# A nanobody against UDP-N-acetyl-D-glucosamine 6-dehydrogenase

The surface this nanobody covers consists mainly of strands and adjoining loops, with charged, polar and aromatic side chains close together. It belongs to UDP-N-acetyl-D-glucosamine 6-dehydrogenase from a Lachnospiraceae bacterium. All structures and binding outcomes here are computed, not measured.

Target sequence, possibly one domain of the enzyme: MNRYEKSLKNAKILIIGVSYKQDIDDYRESPALRVISILQRYNANVEYYDPWVSEYIYMGEKYFSISEINESILRIYDMVMITAAHSNIDYELVQKNAKVIFDTKNVMKYIKNRDNIEVL

Starting binder: QVQLQESGGGLVQAGGSLRLSCAASGRTLSTYSVGWFRQAPGKEREFVAAITWITETTKYVDSVKGRFTISRDNSKNTVYLEMNSLKPEDTAVYYCGARRGSGDGLDELENYAYWGQGTQVTVSS

The two are predicted to dock like this:
Amino acid sequence: MNRYEKSLKNAKILIIGVSYKQDIDDYRESPALRVISILQRYNANVEYYDPWVSEYIYMGEKYFSISEINESILRIYDMVMITAAHSNIDYELVQKNAKVIFDTKNVMKYIKNRDNIEVL
Amino acid sequence: QVQLQESGGGLVQAGGSLRLSCAASGRTLSTYSVGWFRQAPGKEREFVAAITWITETTKYVDSVKGRFTISRDNSKNTVYLEMNSLKPEDTAVYYCGARRGSGDGLDELENYAYWGQGTQVTVSS
Repeated sequence: MNRYEKSLKNAKILIIGVSYKQDIDDYRESPALRVISILQRYNANVEYYDPWVSEYIYMGEKYFSISEINESILRIYDMVMITAAHSNIDYELVQKNAKVIFDTKNVMKYIKNRDNIEVL
Repeated sequence: QVQLQESGGGLVQAGGSLRLSCAASGRTLSTYSVGWFRQAPGKEREFVAAITWITETTKYVDSVKGRFTISRDNSKNTVYLEMNSLKPEDTAVYYCGARRGSGDGLDELENYAYWGQGTQVTVSS
């Protein structure tokens, strides 16, 4: 899988949601933190947005959520990955502006335009 | 562990210019936001400017807007602070700090985990 490693190197990735469950502020034991760690091992540039979790601590280092998502911010990233199905996120905005979306929670199942959405 | 070293300080006349550098080693500045802070004698370390990595968003304290410009050079793993129209009240030790992520609180000293040793800027009248 060396090809995928090279594809992720320096890729700009936005993780949407790092909480353990949807619509809560608890990130402890969240699968998203494992996903972030894996992406970082492939040398991806990873940031996150979570309206419930403004910061988290991982291996003694504090990480901060980006403040908002909007059209211009979403277009900066090569990839958006949804890892918590928060109800207070504008998924139509995400679909319209993200280059590619990996929806690990199938939260975007009712979005009509699915050209850039992969369900994992 | 990122290690930071500031350079480019010195003595300059009011109205003059300096360019400070914050060079990183040990690790790249990938996914670190970098902030410049300054500390005058007898005062608390205060925010000057910050730049995020991915979004390249900049923030400045009001007193330096239009005079100072923060930028980065990814190939040199370095962040710069270009200071123009310097005033005596800009006299301070300037420190660069690094933090993870591009979110709120870029102007809050507590949010920065790694710091350089500082470089003295003295602006004479």

Numbering is sequential along each chain and follows no antibody scheme. All substitutions are in the binder's three binding loops, CDR1 to CDR3, and each variant is built on the best design so far.

## CDR3 beside target Phe64 and Ser67

With threonine in place of both Arg99 and Asp104 in CDR3, predicted association with the target deteriorates. In the starting design, Arg99 lies against target Phe64 and Asp104 hydrogen-bonds to target Ser67. The variant cannot be placed reliably on the target, so the effects of removing the two charges cannot be separated.

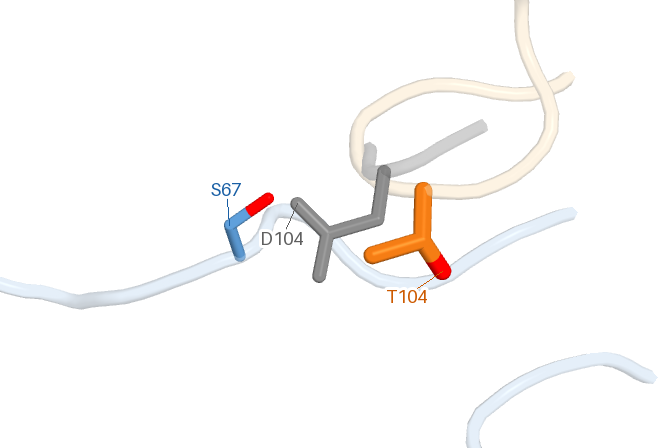
Threonine in place of Asp104 near target Ser67, with the old side chain gray, the new one orange and the target blue. Only one of the repeated predictions is pictured each time, with dashes for its possible hydrogen bonds; the text follows the consensus of the predictions, so the two can differ.

Given asparagine in place of Gly103 and glutamate in place of Asp104, the variant is expected to fall far short of the starting design. Gly103 skims target residues Phe64 to Ser67, next to the hydrogen bonds of Asp104. Both substitutions add bulk and may crowd this part of CDR3, though no dependable structure confirms it.

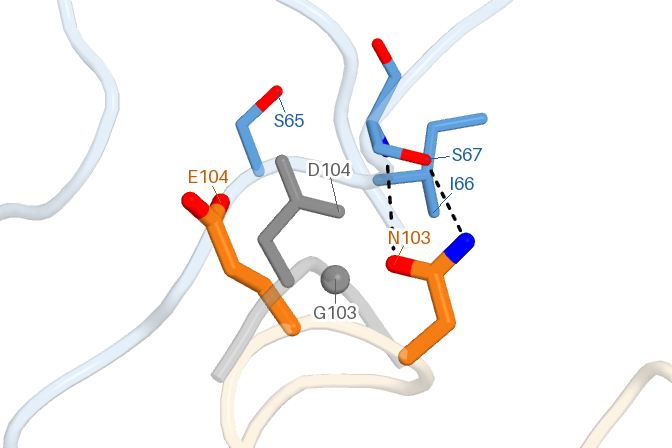
Asparagine in place of Gly103 and glutamate in place of Asp104, with target Ser65, Ile66 and Ser67.

## The three loops across the target's strands

Versus the starting design, a variant with asparagine in place of Ser30 and methionine in place of Asn111 is predicted to bind far worse. Ser30 in CDR1 hydrogen-bonds to target Asn45, while Asn111 in CDR3 rests on target Phe64. The new contacts are uncertain, and either substitution could be responsible.

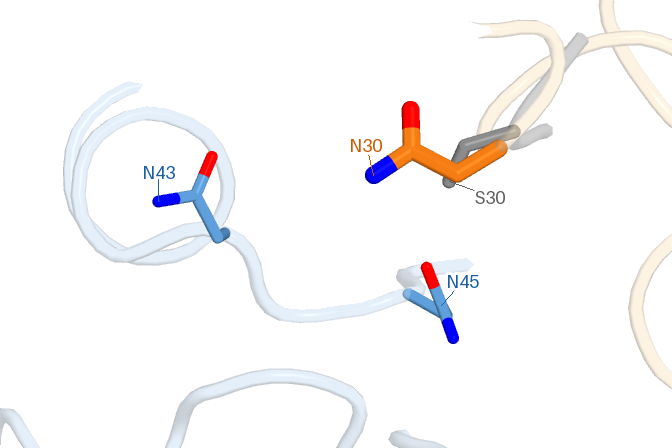
Asparagine in place of Ser30, with target Asn43 and Asn45.

With asparagine in place of Thr55 and methionine in place of Arg99, modelled binding is much worse. Thr55 in CDR2 sits against Ile76 on a target helix, and Arg99 against target Phe64. Asparagine lacks threonine's methyl group and may suit isoleucine less well, but the variant has no clear binding position to check this against.

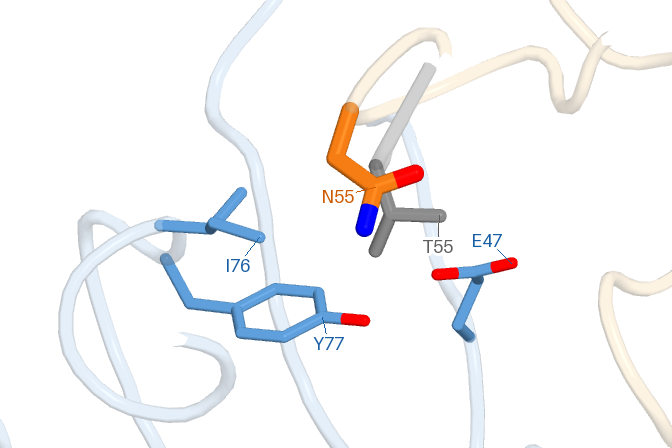
Asparagine in place of Thr55, with target Glu47, Ile76 and Tyr77.

CDR1 receives asparagine in place of Arg27 and lysine in place of Tyr32. The predicted outcome is a decline in binding. Arg27 only grazes target Glu61, whereas Tyr32 hydrogen-bonds to it. Lysine could in principle pair with that acid, but no trustworthy arrangement emerges, suggesting that a flexible cation may not replace a hydroxyl held on a rigid ring.

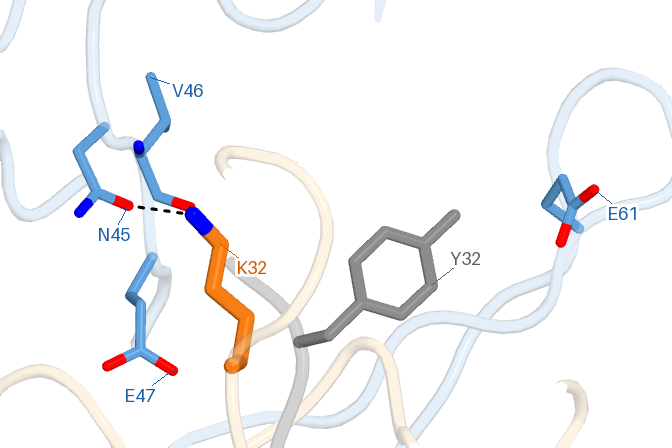
Lysine in place of Tyr32, with target Asn45, Val46, Glu47 and Glu61.

With arginine in place of Thr57 in CDR2 and glutamate in place of Leu109 in CDR3, computed association seems to hold. Neither position makes a lasting contact with the target before or after, which probably explains why new charges are tolerated. The pair is not carried forward.

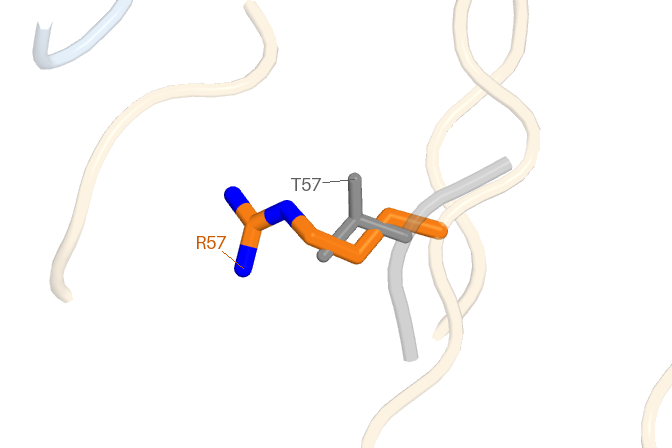
Arginine in place of Thr57, with no target residue close enough to draw.

Given methionine in place of Arg100 and asparagine in place of Gly103, the variant is expected to bind far less well than the starting design. Arg100 in CDR3 lies along target Glu61, Lys62 and Tyr63 and forms a salt bridge with Glu61. Methionine cannot make that bridge, and asparagine may be cramped where glycine brushes the target. Both are inferences, as the complex is unresolved.

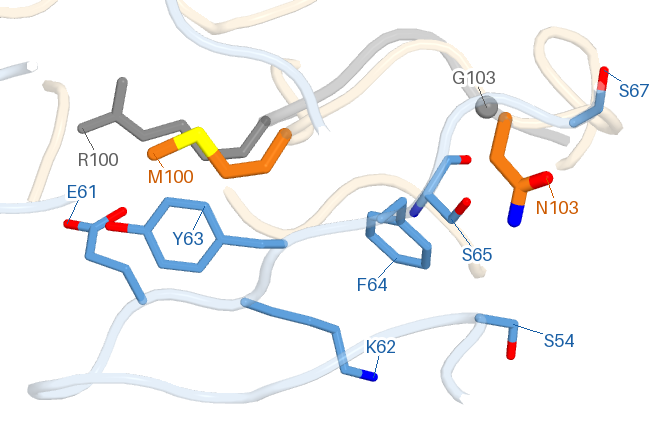
Methionine in place of Arg100 and asparagine in place of Gly103, with target residues including Glu61 to Ser65.

Versus the starting design, methionine in place of Ser30 with phenylalanine in place of Arg100 gives weaker predicted binding. These nonpolar side chains cannot reproduce serine's hydrogen bond to target Asn45 or arginine's salt bridge to target Glu61. That is a plausible cost, although where they would settle is unclear.

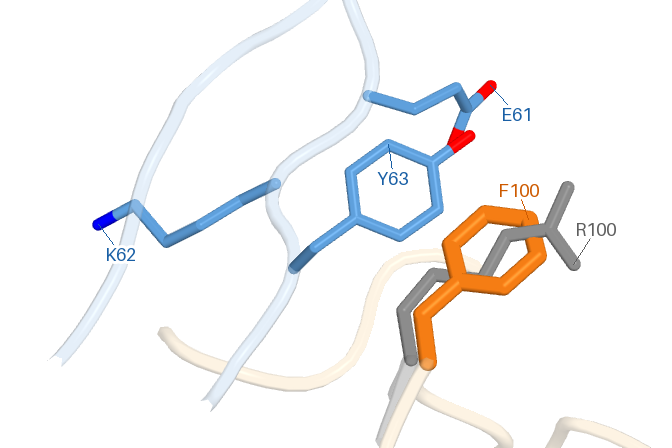
Phenylalanine in place of Arg100, with target Glu61, Lys62 and Tyr63.

With phenylalanine in place of Tyr32 and glutamate in place of Thr55, modelled binding is far worse. Phenylalanine lacks the hydroxyl that tyrosine offers target Glu61, and glutamate brings a charge to a position that rested on the hydrophobic target Ile76. Either could matter, and no reliable structure distinguishes them. The starting design remains the best design so far.

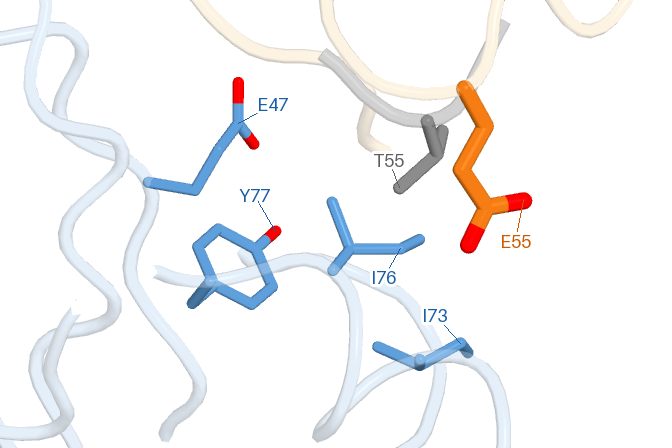
Glutamate in place of Thr55, with target Glu47, Ile73, Ile76 and Tyr77.

## The target strand from Glu61 to Phe64

The binder receives asparagine in place of Trp53 in CDR2 and aspartate in place of Ala113 in CDR3. The predicted outcome is improved binding. Ala113 has no stable contact, but Asp113 fits against target Glu61 and Lys62 and hydrogen-bonds to the Lys62 backbone. Trp53 grazes target Asn45, and Asn53 is similarly light on target Asn45 and Glu47.

Elsewhere, binder Glu110 gains a backbone hydrogen bond to target Lys62, while binder Ser30 loses its bond to target Asn45. Closer engagement of the Lys62 strand may explain the gain, but neither substitution is tested alone. Both are carried forward.

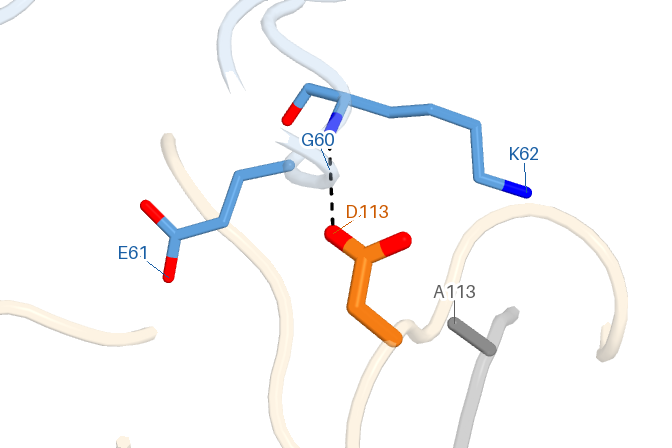
Aspartate in place of Ala113, with target Gly60, Glu61 and Lys62.

With tyrosine in place of Asn111 and phenylalanine in place of Tyr114, both in CDR3, predicted association weakens relative to the best design so far. Tyr111 still meets target Phe64, and Phe114 still meets target Glu61, but without tyrosine's hydrogen bond. Binder Asp113 gains a salt bridge to target Lys62, apparently too little to compensate. The missing hydroxyl is a plausible cause, and the pair is dropped.

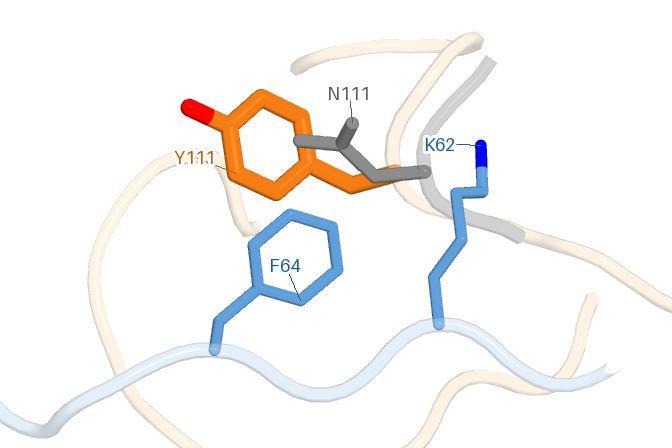
Tyrosine in place of Asn111, with target Lys62 and Phe64.

Given serine in place of Asp104 and proline in place of Glu108, the variant is expected to surpass the best design so far by a wide margin. Asp104 hydrogen-bonds to target Ser67, whereas the smaller, neutral Ser104 settles against target Phe64. Position 108 has no persistent contact in either form. Binder Asn53 now touches and hydrogen-bonds to target Asn45, binder Asp113 gains a salt bridge to target Lys62, and binder Arg99 loses its packing against target Phe64.

Proline may stiffen CDR3, and shedding two negative charges may help near the target's glutamates, but their separate roles are unknown. Both substitutions are kept.

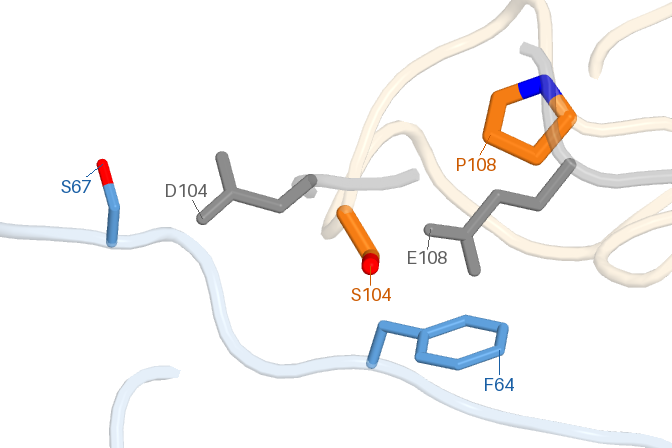
Serine in place of Asp104 and proline in place of Glu108, with target Phe64 and Ser67.

## Around target Glu47 and Glu61

Versus this new best design so far, a variant with asparagine in place of Ile54 and methionine in place of Arg100 is predicted to bind far worse. Ile54 in CDR2 nestles among target Lys12, Asn45, Glu47 and Tyr77. Arg100 now contacts target Gln40, bridges to Glu61 and hydrogen-bonds to Tyr63. No convincing complex results, perhaps because hydrophobic packing and a charge pair are disturbed together.

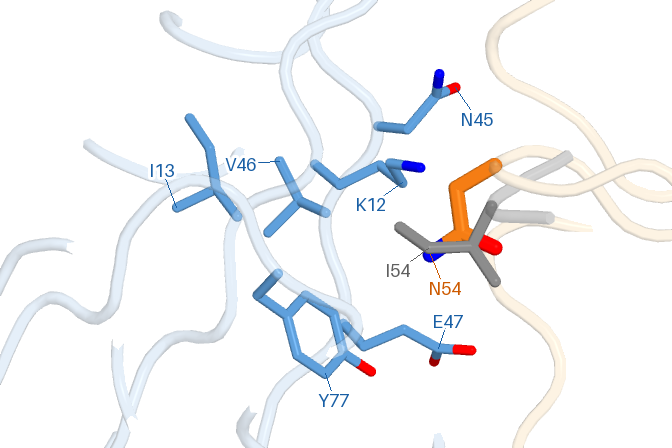
Asparagine in place of Ile54, overlaid on the earlier design's pose, with target Lys12, Asn45, Glu47 and Tyr77.

With asparagine in place of Tyr32 and aspartate in place of Tyr114, computed binding is much worse. Both tyrosines lean on target Glu61 and hydrogen-bond to it. The variant's position is uncertain, but shorter side chains probably struggle to reach, and aspartate may repel the glutamate.

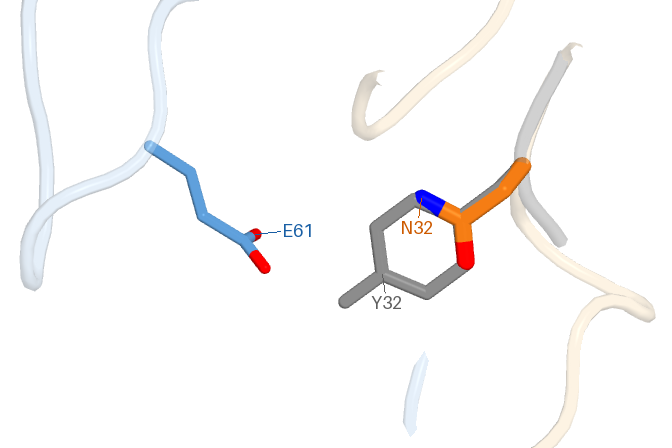
Asparagine in place of Tyr32, overlaid on the earlier design's pose, with target Glu61.

CDR3 receives glutamine in place of Arg100 and arginine in place of Gly101. The predicted outcome is a steep decline. Glutamine cannot form the salt bridge to target Glu61, and a large side chain replaces a glycine that just brushes target Glu47. No new contacts can be assigned, but moving the positive charge along by one residue does not appear to preserve its role.

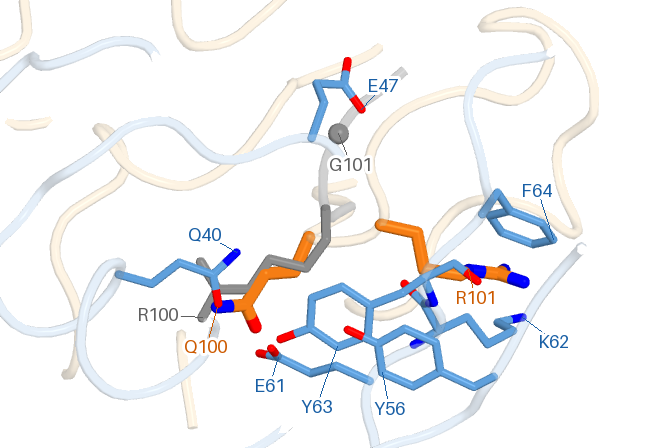
Glutamine in place of Arg100 and arginine in place of Gly101, overlaid on the earlier design's pose, with target Gln40, Glu47, Glu61 and Tyr63.

With leucine in place of Arg99 and tyrosine in place of Gly103, modelled association deteriorates sharply. Arg99 is by now only in glancing contact with target Phe64, as is Gly103 with target Glu47, Phe64 and Ser65. These light contacts do not explain so large a loss, and the variant has no dependable pose. The loop may need glycine's small size or flexibility.

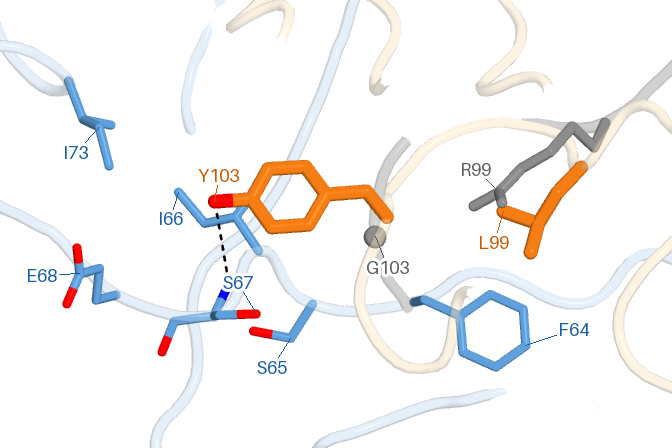
Tyrosine in place of Gly103 and leucine in place of Arg99, with target Phe64 to Glu68 and Ile73.

Given glycine in place of Thr31 in CDR1 and alanine in place of Asp113, the variant is expected to roughly equal the best design so far. Alanine gives up all of aspartate's contacts with target Glu61 and Lys62. Gly31 trades threonine's packing against target Asn43 for a backbone hydrogen bond to target Asn45.

Binder Ser30 regains its bond to target Asn45, and binder Asn53 shifts its packing from there to target Glu47, adding a hydrogen bond. Binder Tyr32 and Arg100 lose packing against target Glu61 and Gln40, respectively. Gains and losses may cancel, and the variant is not adopted.

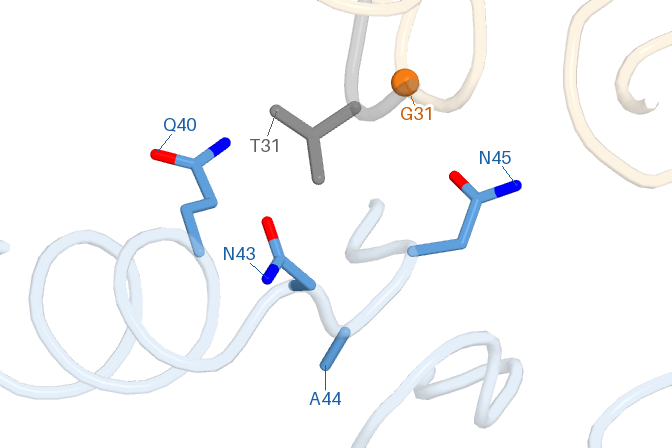
Glycine in place of Thr31, with target Gln40, Asn43, Ala44 and Asn45.

Versus the best design so far, threonine in place of Ile54 with tyrosine in place of Arg100 gives far weaker predicted binding. Thr54 still touches target Lys12 and Tyr77 and hydrogen-bonds to Glu47, but no longer packs against Asn45 or Glu47. Tyr100 rests on target Gln40 and Tyr63, without the Glu61 salt bridge or the Tyr63 hydrogen bond.

Binder Arg99 returns to target Phe64, but binder Asn53 loses its hold on target Asn45, and binder Tyr32 its packing against target Glu61. Occupying the two sites seems insufficient without the original shape and charge.

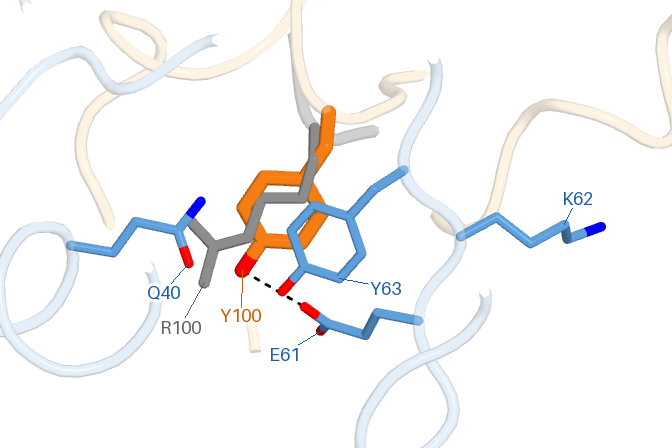
Tyrosine in place of Arg100, with target Gln40, Glu61, Lys62 and Tyr63.

## The whole interface

The best design overall has asparagine in place of Trp53, serine in place of Asp104, proline in place of Glu108 and aspartate in place of Ala113. It is predicted to bind far better than the starting design, with moderate confidence in the modelled interface.

Final binder: QVQLQESGGGLVQAGGSLRLSCAASGRTLSTYSVGWFRQAPGKEREFVAAITNITETTKYVDSVKGRFTISRDNSKNTVYLEMNSLKPEDTAVYYCGARRGSGSGLDPLENYDYWGQGTQVTVSS

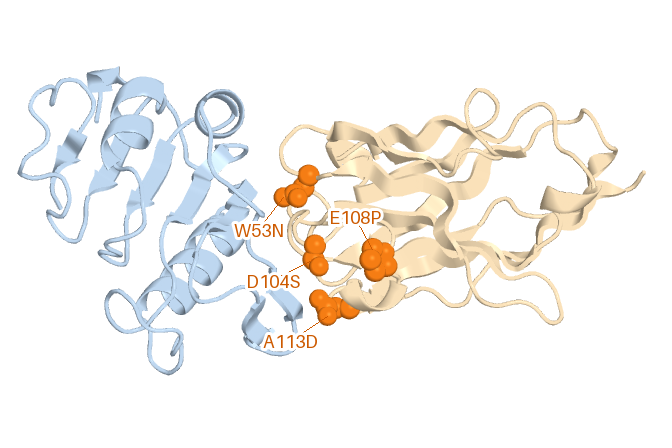
The final complex, with the target pale blue, the binder pale orange and the substituted side chains as orange spheres.

The predictions favor a binder that surrounds target Glu61 with a positive charge from Arg100 and hydroxyl-bearing rings from Tyr32 and Tyr114. A second patch uses hydrophobic Ile54 among target Lys12, Asn45, Glu47 and Tyr77, with polar Asn53 and Ser102 bonding to target Asn45 and Glu47. Compact, neutral Ser104 and Asn111 cover target Phe64, with Pro108 between them in the loop. Asp113 suits target Lys62, although alanine does about as well when paired with Gly31.

The predictions disfavor replacing binder Arg100, removing either tyrosine hydroxyl, making position 54 polar or enlarging Gly101 or Gly103. Because every variant carries two substitutions, these preferences are inferred, and they are best supported where several pairings agree, as at Arg100, Tyr32 and Gly103.